# Redesigning a nanobody against acyl carrier protein

The target is a bacterial acyl carrier protein: MTRPVVTREDIFAVVKKNIATVIEGAEGLEVTETASMKDFGADSLEMVEVVSRSMKELRIKIPRTELSTVSNLKELVDIFEHFAAAA

The starting nanobody, numbered sequentially along its chain, is: QVQLVESGGGLVQPGGSLRLSCAASGFTFSDYVMGWFRQDPGKEREFVAALSHSGGVTAYADSVKGRFTISRDNAKNTLYLQMNNPKPEDTAVYYCARNAEPYSRRFYTPYVYWGQGTQVTVSS

The predicted pose of the binder on its target:
Amino acid sequence: MTRPVVTREDIFAVVKKNIATVIEGAEGLEVTETASMKDFGADSLEMVEVVSRSMKELRIKIPRTELSTVSNLKELVDIFEHFAAAA
Amino acid sequence: QVQLVESGGGLVQPGGSLRLSCAASGFTFSDYVMGWFRQDPGKEREFVAALSHSGGVTAYADSVKGRFTISRDNAKNTLYLQMNNPKPEDTAVYYCARNAEPYSRRFYTPYVYWGQGTQVTVSS
């Protein structure tokens, strides 16, 4: 059974969109993979919401405990890629 | 004592390039969102670009998107503005500015410390 191919570019685009939706003031900002949660002033609840929306949209399931060490968007996208391949 | 000193202004031809620098001192540079603003005589200062403390998040005025690039070197306490393909309407005094609070979520306002400005003139 073949699943849709989700590219790294697709993952990053979805995560950026959800950052713009969830984090007040982030709409219209340009974001690179090196961006951290401090760059946005995001708290842990905002981060969880960004990830939850992104998992639903991409149809990727990531256990919450896998996310505890993420420090920037590159690491987040790497985890999404890992679980996209494992699904 | 917070100090911001701009340099690199001058005359540039349309379609050329120019790089502005801002040397920062008197505060922990890497804690702050920094911005570039510009001003024509008799007008209010206009937002140009802002950059998060690590450089990972940027905001640009629509009029400069795709042409100007803001960057920083936190090891050298320096903010930059790379101006590519400048147009005559980019002629202005350019100011470096520091956002009011460390780790601010706000990229457009408030800015409370300002440099003296550097003139950029786009001729022809």
């Amino acid at each position: 059974m073949t699943r849709p191919v989700v590219t790294r570019e697709d993952i990053f685009a979805v995560v950026k969109k959800n950052i713009a939706t969830v984090i007040e003031g982030a709409e219209g900002l340009e974001v690179t993979e090196t961006a951290s949660m401090k760059d946005f002033g995001a708290d842990s609840l905002e981060m969880v919401e960004v990830v939850s929306r992104s998992m639903k949209e991409l149809r990727i399931k990531i256990p919450r405990t896998e996310l505890s060490t993420v420090s920037n968007l590159k690491e987040l996208v790497d985890i999404f890629e890992h679980f996209a391949a494992a699904a | 004592q917070v100090q911001l000193v701009e340099s690199g202004g001058g005359l540039v031809q349309p379609g050329g390039s120019l790089r502005l620098s801002c040397a920062a001192s008197g505060f922990t540079f890497s804690d702050y969102v920094m911005g570039w603003f510009r001003q024509d005589p008799g007008k209010e200062r206009e937002f140009v670009a802002a950059l998060s403390h690590s450089g990972g998040v940027t905001a640009y005025a629509d009029s400069v998107k795709g042409r100007f690039t803001i960057s920083r070197d936190n090891a050298k306490n320096t903010l930059y503005l790379q101006m590519n393909n400048p147009k005559p309407e980019d002629t202005a005094v350019y100011y470096c500015a520091r956002n009011a609070e460390p780790y601010s979520r706000r990229f457009y306002t408030p800015y409370v410390y300002w440099g003296q400005g550097t003139q950029v003139t786009v001729s022809s």

Every structure and binding effect described here is a computer prediction, not a measurement.

1. The first mutant is G56A, in CDR2, where the glycine's backbone hydrogen-bonds to the target's loop residue T32. Taken alone, this variant may well bind far more tightly than the starting design, by prediction, and it becomes the parent. Alanine keeps the hydrogen bonding and adds contact with the target's T34 and A35. Its methyl group probably fills a small gap against that loop.

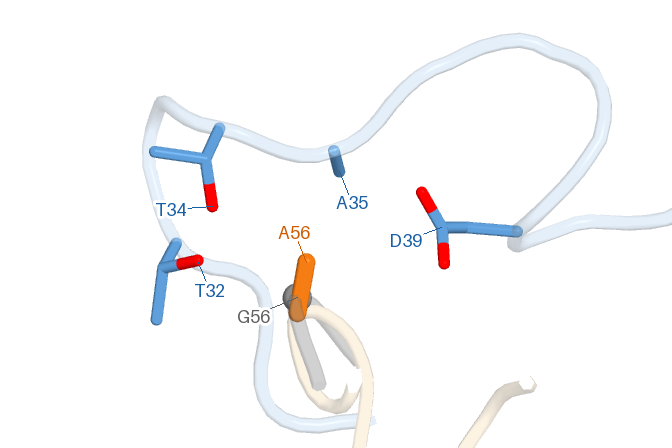
G56A beside target residues T32, T34, A35 and D39, with the old side chain in gray, the new one in orange and the target's residues in blue. Only one of the repeated predictions is pictured each time, with dashes for its possible hydrogen bonds; the text goes by what most predictions agree on, which may be fewer bonds.

2. Y108N replaces a CDR3 tyrosine that only grazes the target's L29. The change seems to hurt predicted binding, so Y108 stays. Asparagine makes no lasting contact with the target. Perhaps even light cover for a greasy leucine is useful, or the ring helps CDR3 hold its shape.

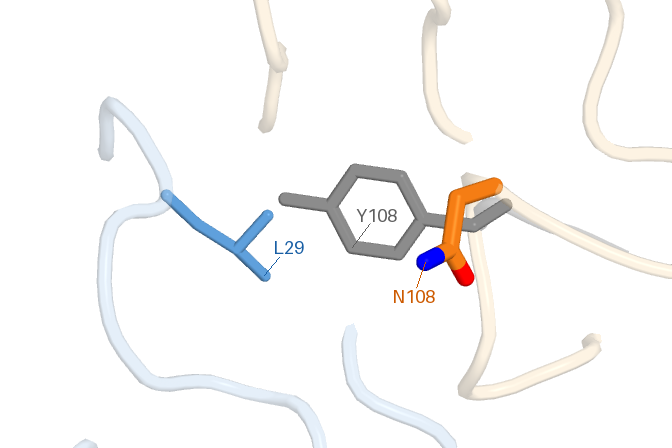
Y108N near the target's L29.

3. This mutant pairs T58S in CDR2 with F107W in CDR3. T58 makes a backbone-to-backbone hydrogen bond with the target's E30, and F107 rests on its L29. With these substitutions engineered in, the target is predicted to find the nanobody a tighter partner, and both pass into the new parent. The contacts are unchanged. The larger tryptophan may cover L29 better, but neither substitution can be credited separately.

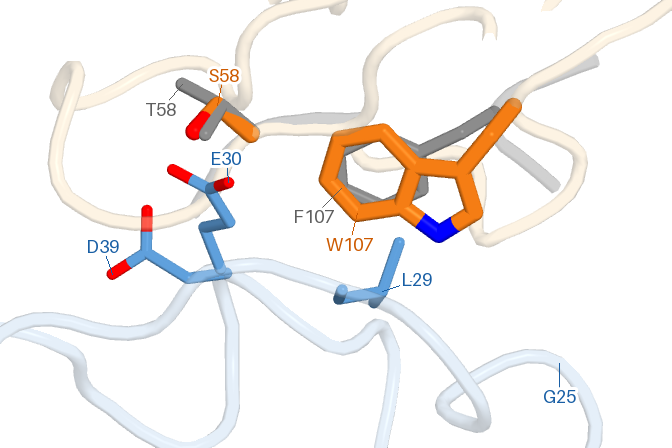
F107W and T58S with target residues G25, L29, E30 and D39.

4. H53P and S58Y both fall in CDR2. H53 lies against the target's helical K38 and D39 and hydrogen-bonds to D39, while S58 holds the backbone link to E30. For this variant, we'd expect binding on par with the parent's, and the parent stays. Proline barely reaches D39, whereas tyrosine keeps the backbone link and leans on the target's E30 and T32. A loss and a gain may cancel, or neither may matter much.

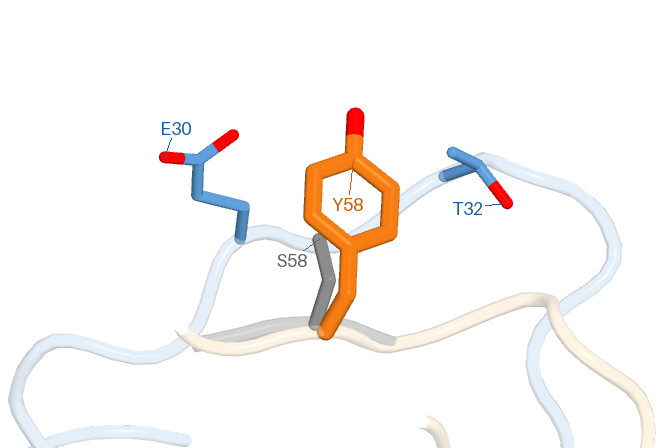
S58Y with the target's E30 and T32.

5. Y103A and R105Y change CDR3. Y103 sits against the target's K38. R105 touches the target's E24 and G41, hydrogen-bonds to the G41 backbone and forms a salt bridge with E46. Together, the substitutions may well give looser predicted binding than the parent's, and they are dropped. A103 still touches K38, but Y105 only brushes G41. The lost salt bridge is a plausible cause, though the smaller side chain at 103 could contribute.

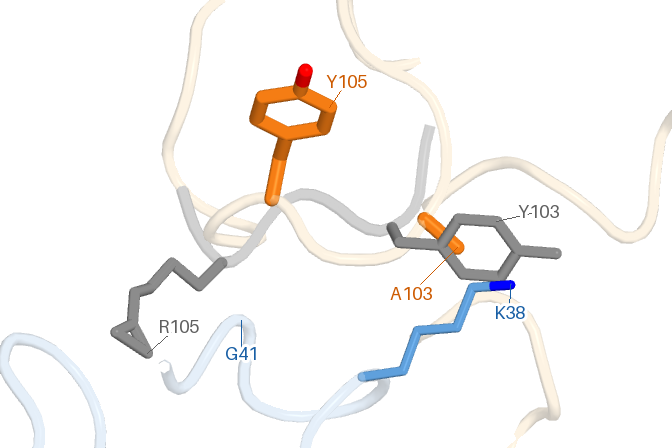
R105Y and Y103A near the target's K38 and G41, with the old binder laid onto the new pose.

6. Next come H53Q and A56Y, replacing the histidine on the target's K38 and D39 and the alanine tucked against its T32, T34 and A35. The pair seems to hurt predicted binding badly and is discarded. The model finds no reliable placement for the nanobody, so there are no new contacts to read. A tyrosine may be too big for a spot that suits a methyl group, but the glutamine can't be cleared.

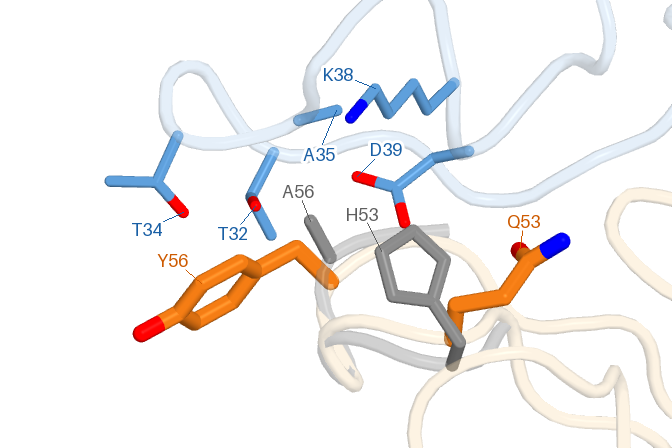
A56Y and H53Q with target residues T32, T34, A35, K38 and D39.

7. H53W enlarges the ring beside the target's K38 and D39, and S58T restores the original threonine opposite its E30. If both are built in, the target is predicted to find the nanobody a much looser partner, so the parent is kept. No convincing complex forms. Earlier designs docked with T58, which makes the bulky tryptophan the likelier culprit.

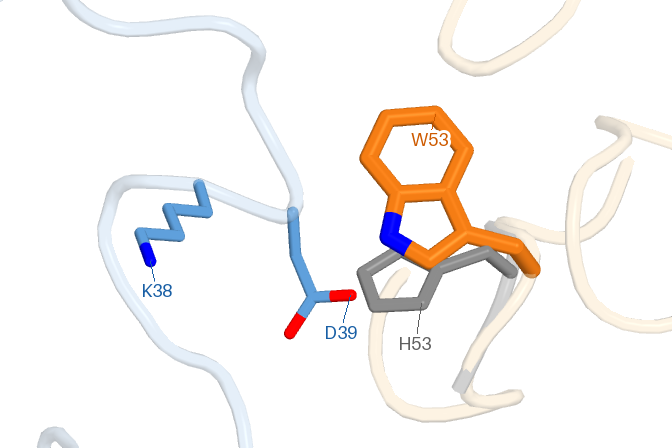
H53W beside the target's K38 and D39.

8. A56G removes the methyl group that meets the target's T34 and A35. We'd expect this variant to bind far more weakly than the parent, and alanine stays. Glycine still hydrogen-bonds to T32, but the T34 and A35 contacts vanish, and the nanobody's H53 loses touch with the target's K38. This mirrors the first mutant and suggests that the methyl group also helps seat the rest of CDR2.

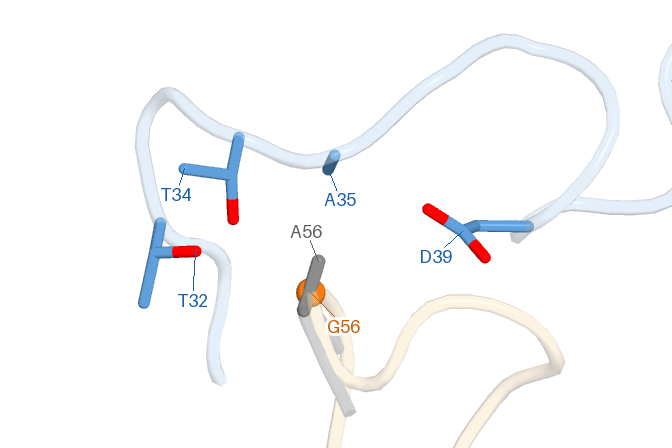
A56G with target residues T32, T34, A35 and D39.

9. This mutant combines H53W with Y103R, changing two residues that lie against the target's K38. It may well bind far less tightly than the parent, going by the prediction, and is set aside. The docking is too uncertain to interpret. Tryptophan at 53 has now appeared in two such mutants, which hints at crowding, although an arginine next to the positive K38 could also be repelled.

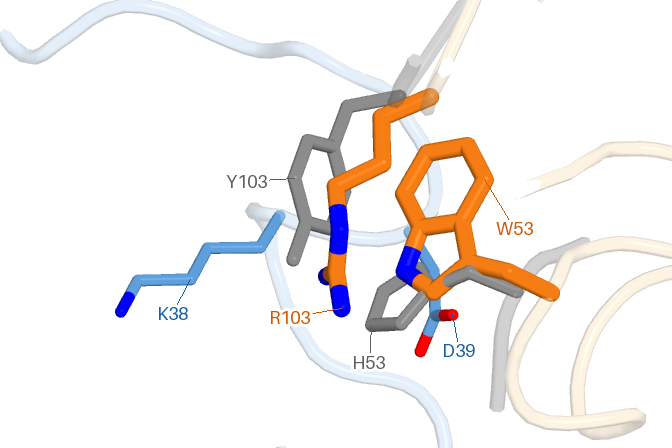
H53W and Y103R near the target's K38 and D39.

10. R105Q swaps the arginine that reaches the target's E24, G41 and E46 for a neutral, polar residue. The change seems to do great harm to predicted binding, and R105 remains. Glutamine still touches G41 and bonds to its backbone, but it loses E24 and offers E46 only a hydrogen bond. On this acidic patch, hydrogen bonding apparently can't stand in for positive charge.

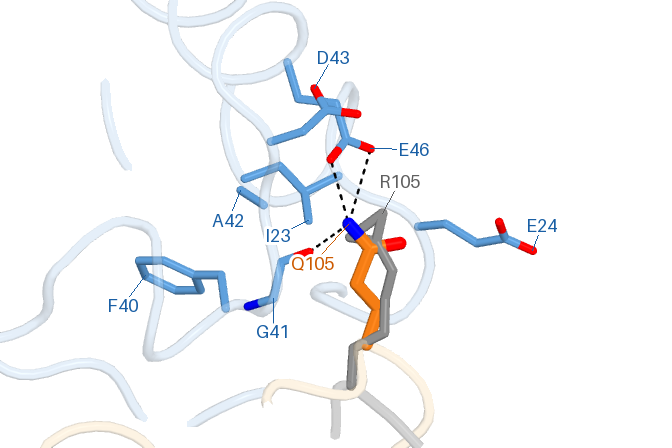
R105Q among target residues E24, G41, D43 and E46.

11. S52H and V57Y put rings into CDR2. S52 hydrogen-bonds to the target's D39, and V57 nestles among its L29, V31, D39 and F40. With these substitutions, the target should find the nanobody a far looser partner in the model, so neither is kept. No dependable pose emerges. Both original side chains are small and close against the target, so either replacement might be too large.

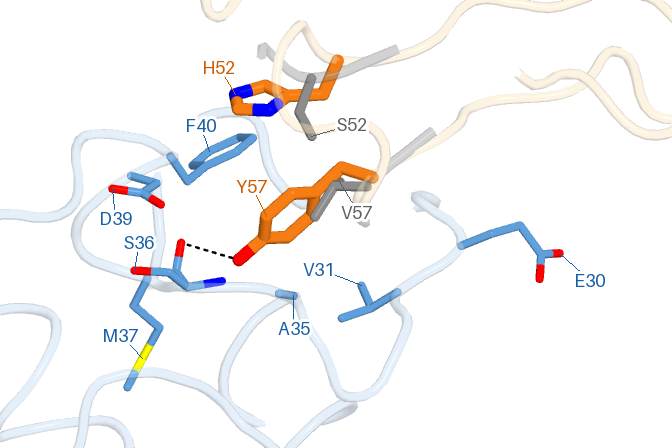
V57Y and S52H with target residues V31, A35, D39 and F40.

12. R105E reverses the charge of the residue that pairs with the target's E46. For this variant, we'd expect much weaker binding than the parent's, and the arginine is retained. The model can't settle on a bound arrangement. A glutamate here would face the target's E24 and E46, so repulsion is the natural explanation.

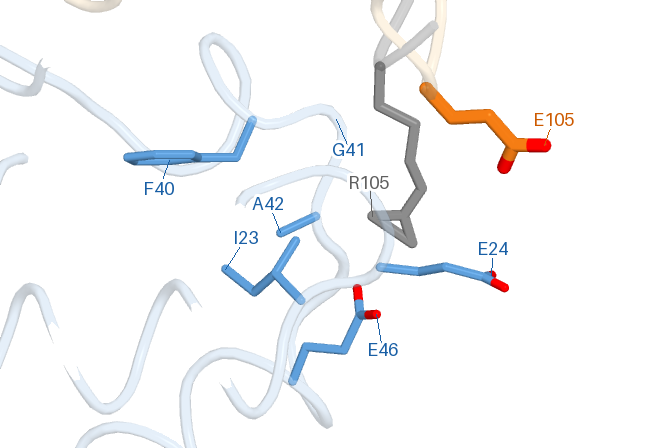
R105E near the target's E24, G41 and E46, with the variant laid onto the earlier design's pose.

13. H53V comes with V112D. H53 touches the target's K38 and D39 and hydrogen-bonds to D39, while V112, in CDR3, has no steady contact with the target. This variant may well bind more tightly than the parent, as predicted, and it takes over as parent with both substitutions. Valine still meets K38 and D39 but gives up the hydrogen bond, and D112 stays clear of the target. The contacts don't explain the gain or tell us which substitution supplies it.

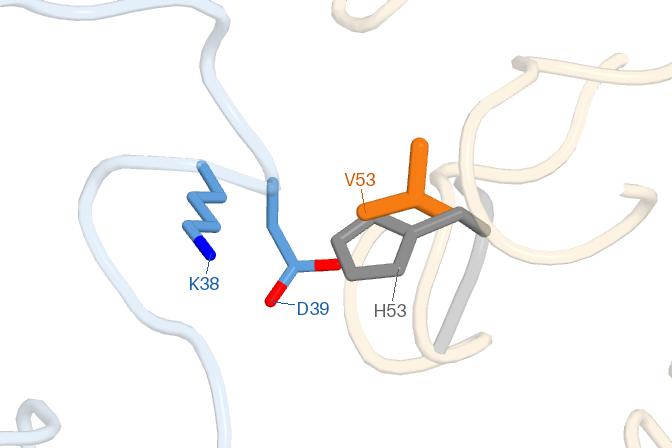
H53V against the target's K38 and D39.

14. R105Y now appears on its own, replacing an arginine that touches the target's E24, bonds to the G41 backbone and pairs with E46. The change seems to hurt predicted binding severely and is not carried forward. Tyrosine keeps only the E24 contact. As with glutamine, an uncharged side chain appears to be a poor match for this site.

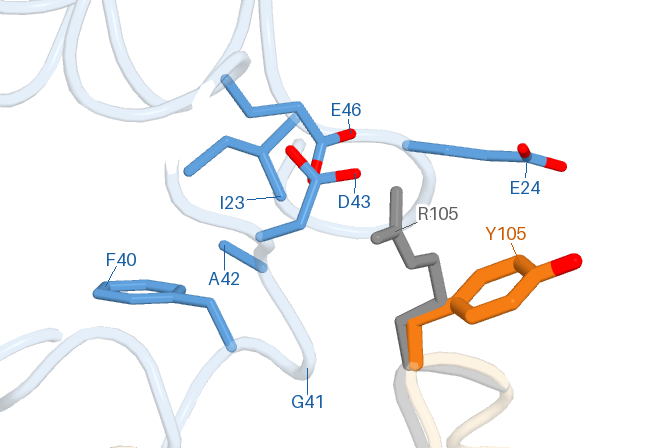
R105Y among target residues E24, G41, D43 and E46.

15. V53H returns histidine to the spot on the target's K38 and D39, and P110G replaces a CDR3 proline with no stable target contact. If these are introduced, the target is predicted to find the nanobody an essentially unchanged partner, and the parent stands. H53 regains its hydrogen bond to D39, G110 stays off the target, and the nanobody's V57 loses contact with the target's V31. Those shifts may offset each other.

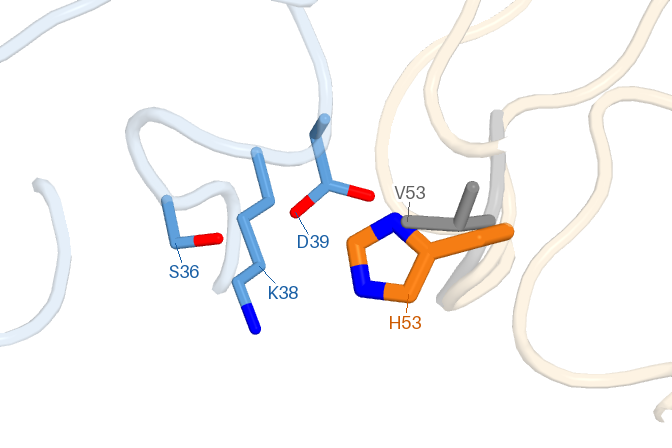
V53H with the target's S36, K38 and D39.

16. S58N alters the residue whose backbone bonds to the backbone of the target's E30. For this variant, we'd expect weaker binding than the parent's, so serine stays. Asparagine keeps the same hydrogen bond, which leaves the drop unexplained. Size alone is an unlikely answer, since the mutant carrying tyrosine here held level.

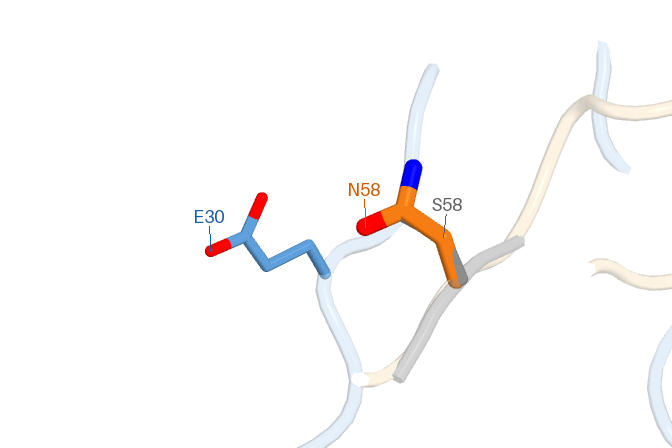
S58N opposite the target's E30.

17. S52D and Y103F change the serine that hydrogen-bonds to the target's D39 and the tyrosine on its K38. The combination may well be a far weaker binder than the parent in these predictions, and it is dropped. It yields no trustworthy pose. Setting an aspartate against D39 looks more disruptive than removing a tyrosine hydroxyl, but the two aren't separated here.

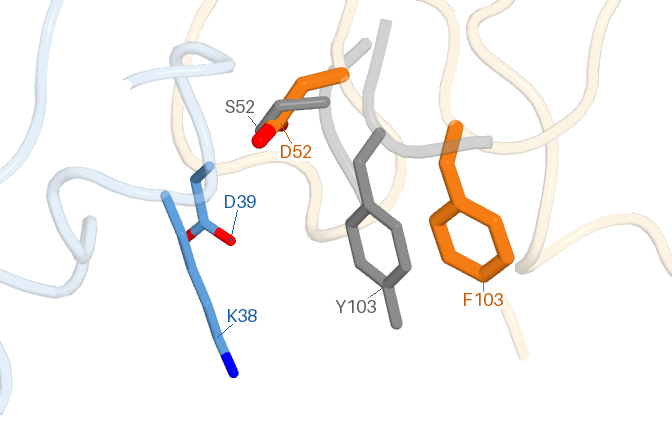
S52D and Y103F near the target's K38 and D39.

18. R105K puts lysine in place of the arginine that contacts the target's E24, G41 and E46. The change seems to do next to nothing to predicted binding, and the parent keeps R105. Lysine touches G41 and preserves the E46 salt bridge, while losing the E24 contact and the hydrogen bond to the G41 backbone. Set beside glutamine, tyrosine and glutamate, this points to positive charge as the feature that counts.

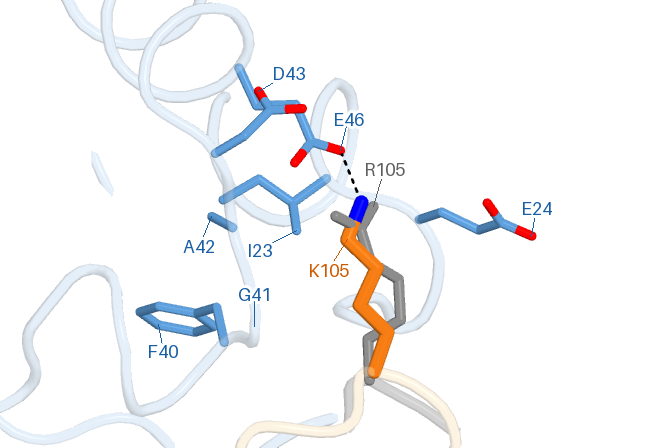
R105K among target residues E24, G41, D43 and E46.

19. V33L changes a CDR1 residue with no regular target contact, and V53H again replaces the valine on the target's K38 and D39. With both in place, the target should find the nanobody much the same partner by prediction, so the parent is unchanged. L33 stays away from the target, H53 hydrogen-bonds to D39, and the nanobody's V57 again slips off the target's V31. Histidine and valine look roughly interchangeable at 53, which hints, without proving it, that V112D contributed to the earlier gain.

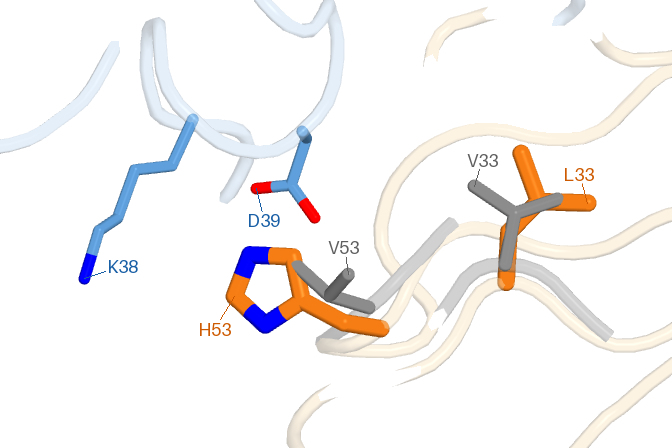
V53H and V33L, shown with the target's K38 and D39.

The best design overall is mutant 13, which carries H53V, G56A, T58S, F107W and V112D. It has a confidently modelled interface and is predicted to bind far more tightly than the starting nanobody.

Its sequence is: QVQLVESGGGLVQPGGSLRLSCAASGFTFSDYVMGWFRQDPGKEREFVAALSVSGAVSAYADSVKGRFTISRDNAKNTLYLQMNNPKPEDTAVYYCARNAEPYSRRWYTPYDYWGQGTQVTVSS

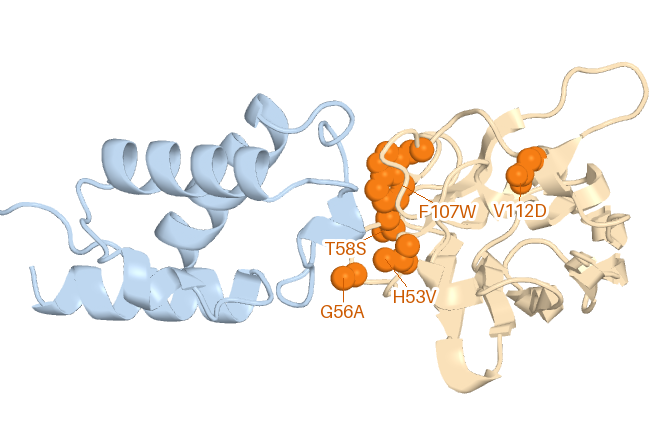
The whole final complex, with the target in pale blue, the nanobody in pale orange and the side chains that differ from the start as orange spheres.

The predictions favor a compact CDR2 laid along the target's loop from L29 to A35. Alanine at nanobody position 56 is the clearest gain, covering the target's T34 and A35 where glycine cannot. The backbones of 56 and 58 bond to the target's T32 and E30, and serine is preferred over asparagine at 58. The nanobody's V57 supplies a small hydrophobic contact with L29, V31 and F40, while its S52 and S54 hydrogen-bond to D39. Valine or histidine suits position 53.

In CDR3, the predictions favor a positive charge at 105, arginine or lysine, to pair with the target's E46. The best design also keeps aromatic residues at 103, against the target's K38, and at 107 and 108, by its L29.

The clearest things to avoid are glycine at 56, asparagine at 108 and a neutral or acidic residue at 105. Large rings at 52, 56 or 57, tryptophan at 53, aspartate at 52 and arginine at 103 also look risky, though each was seen only alongside another substitution.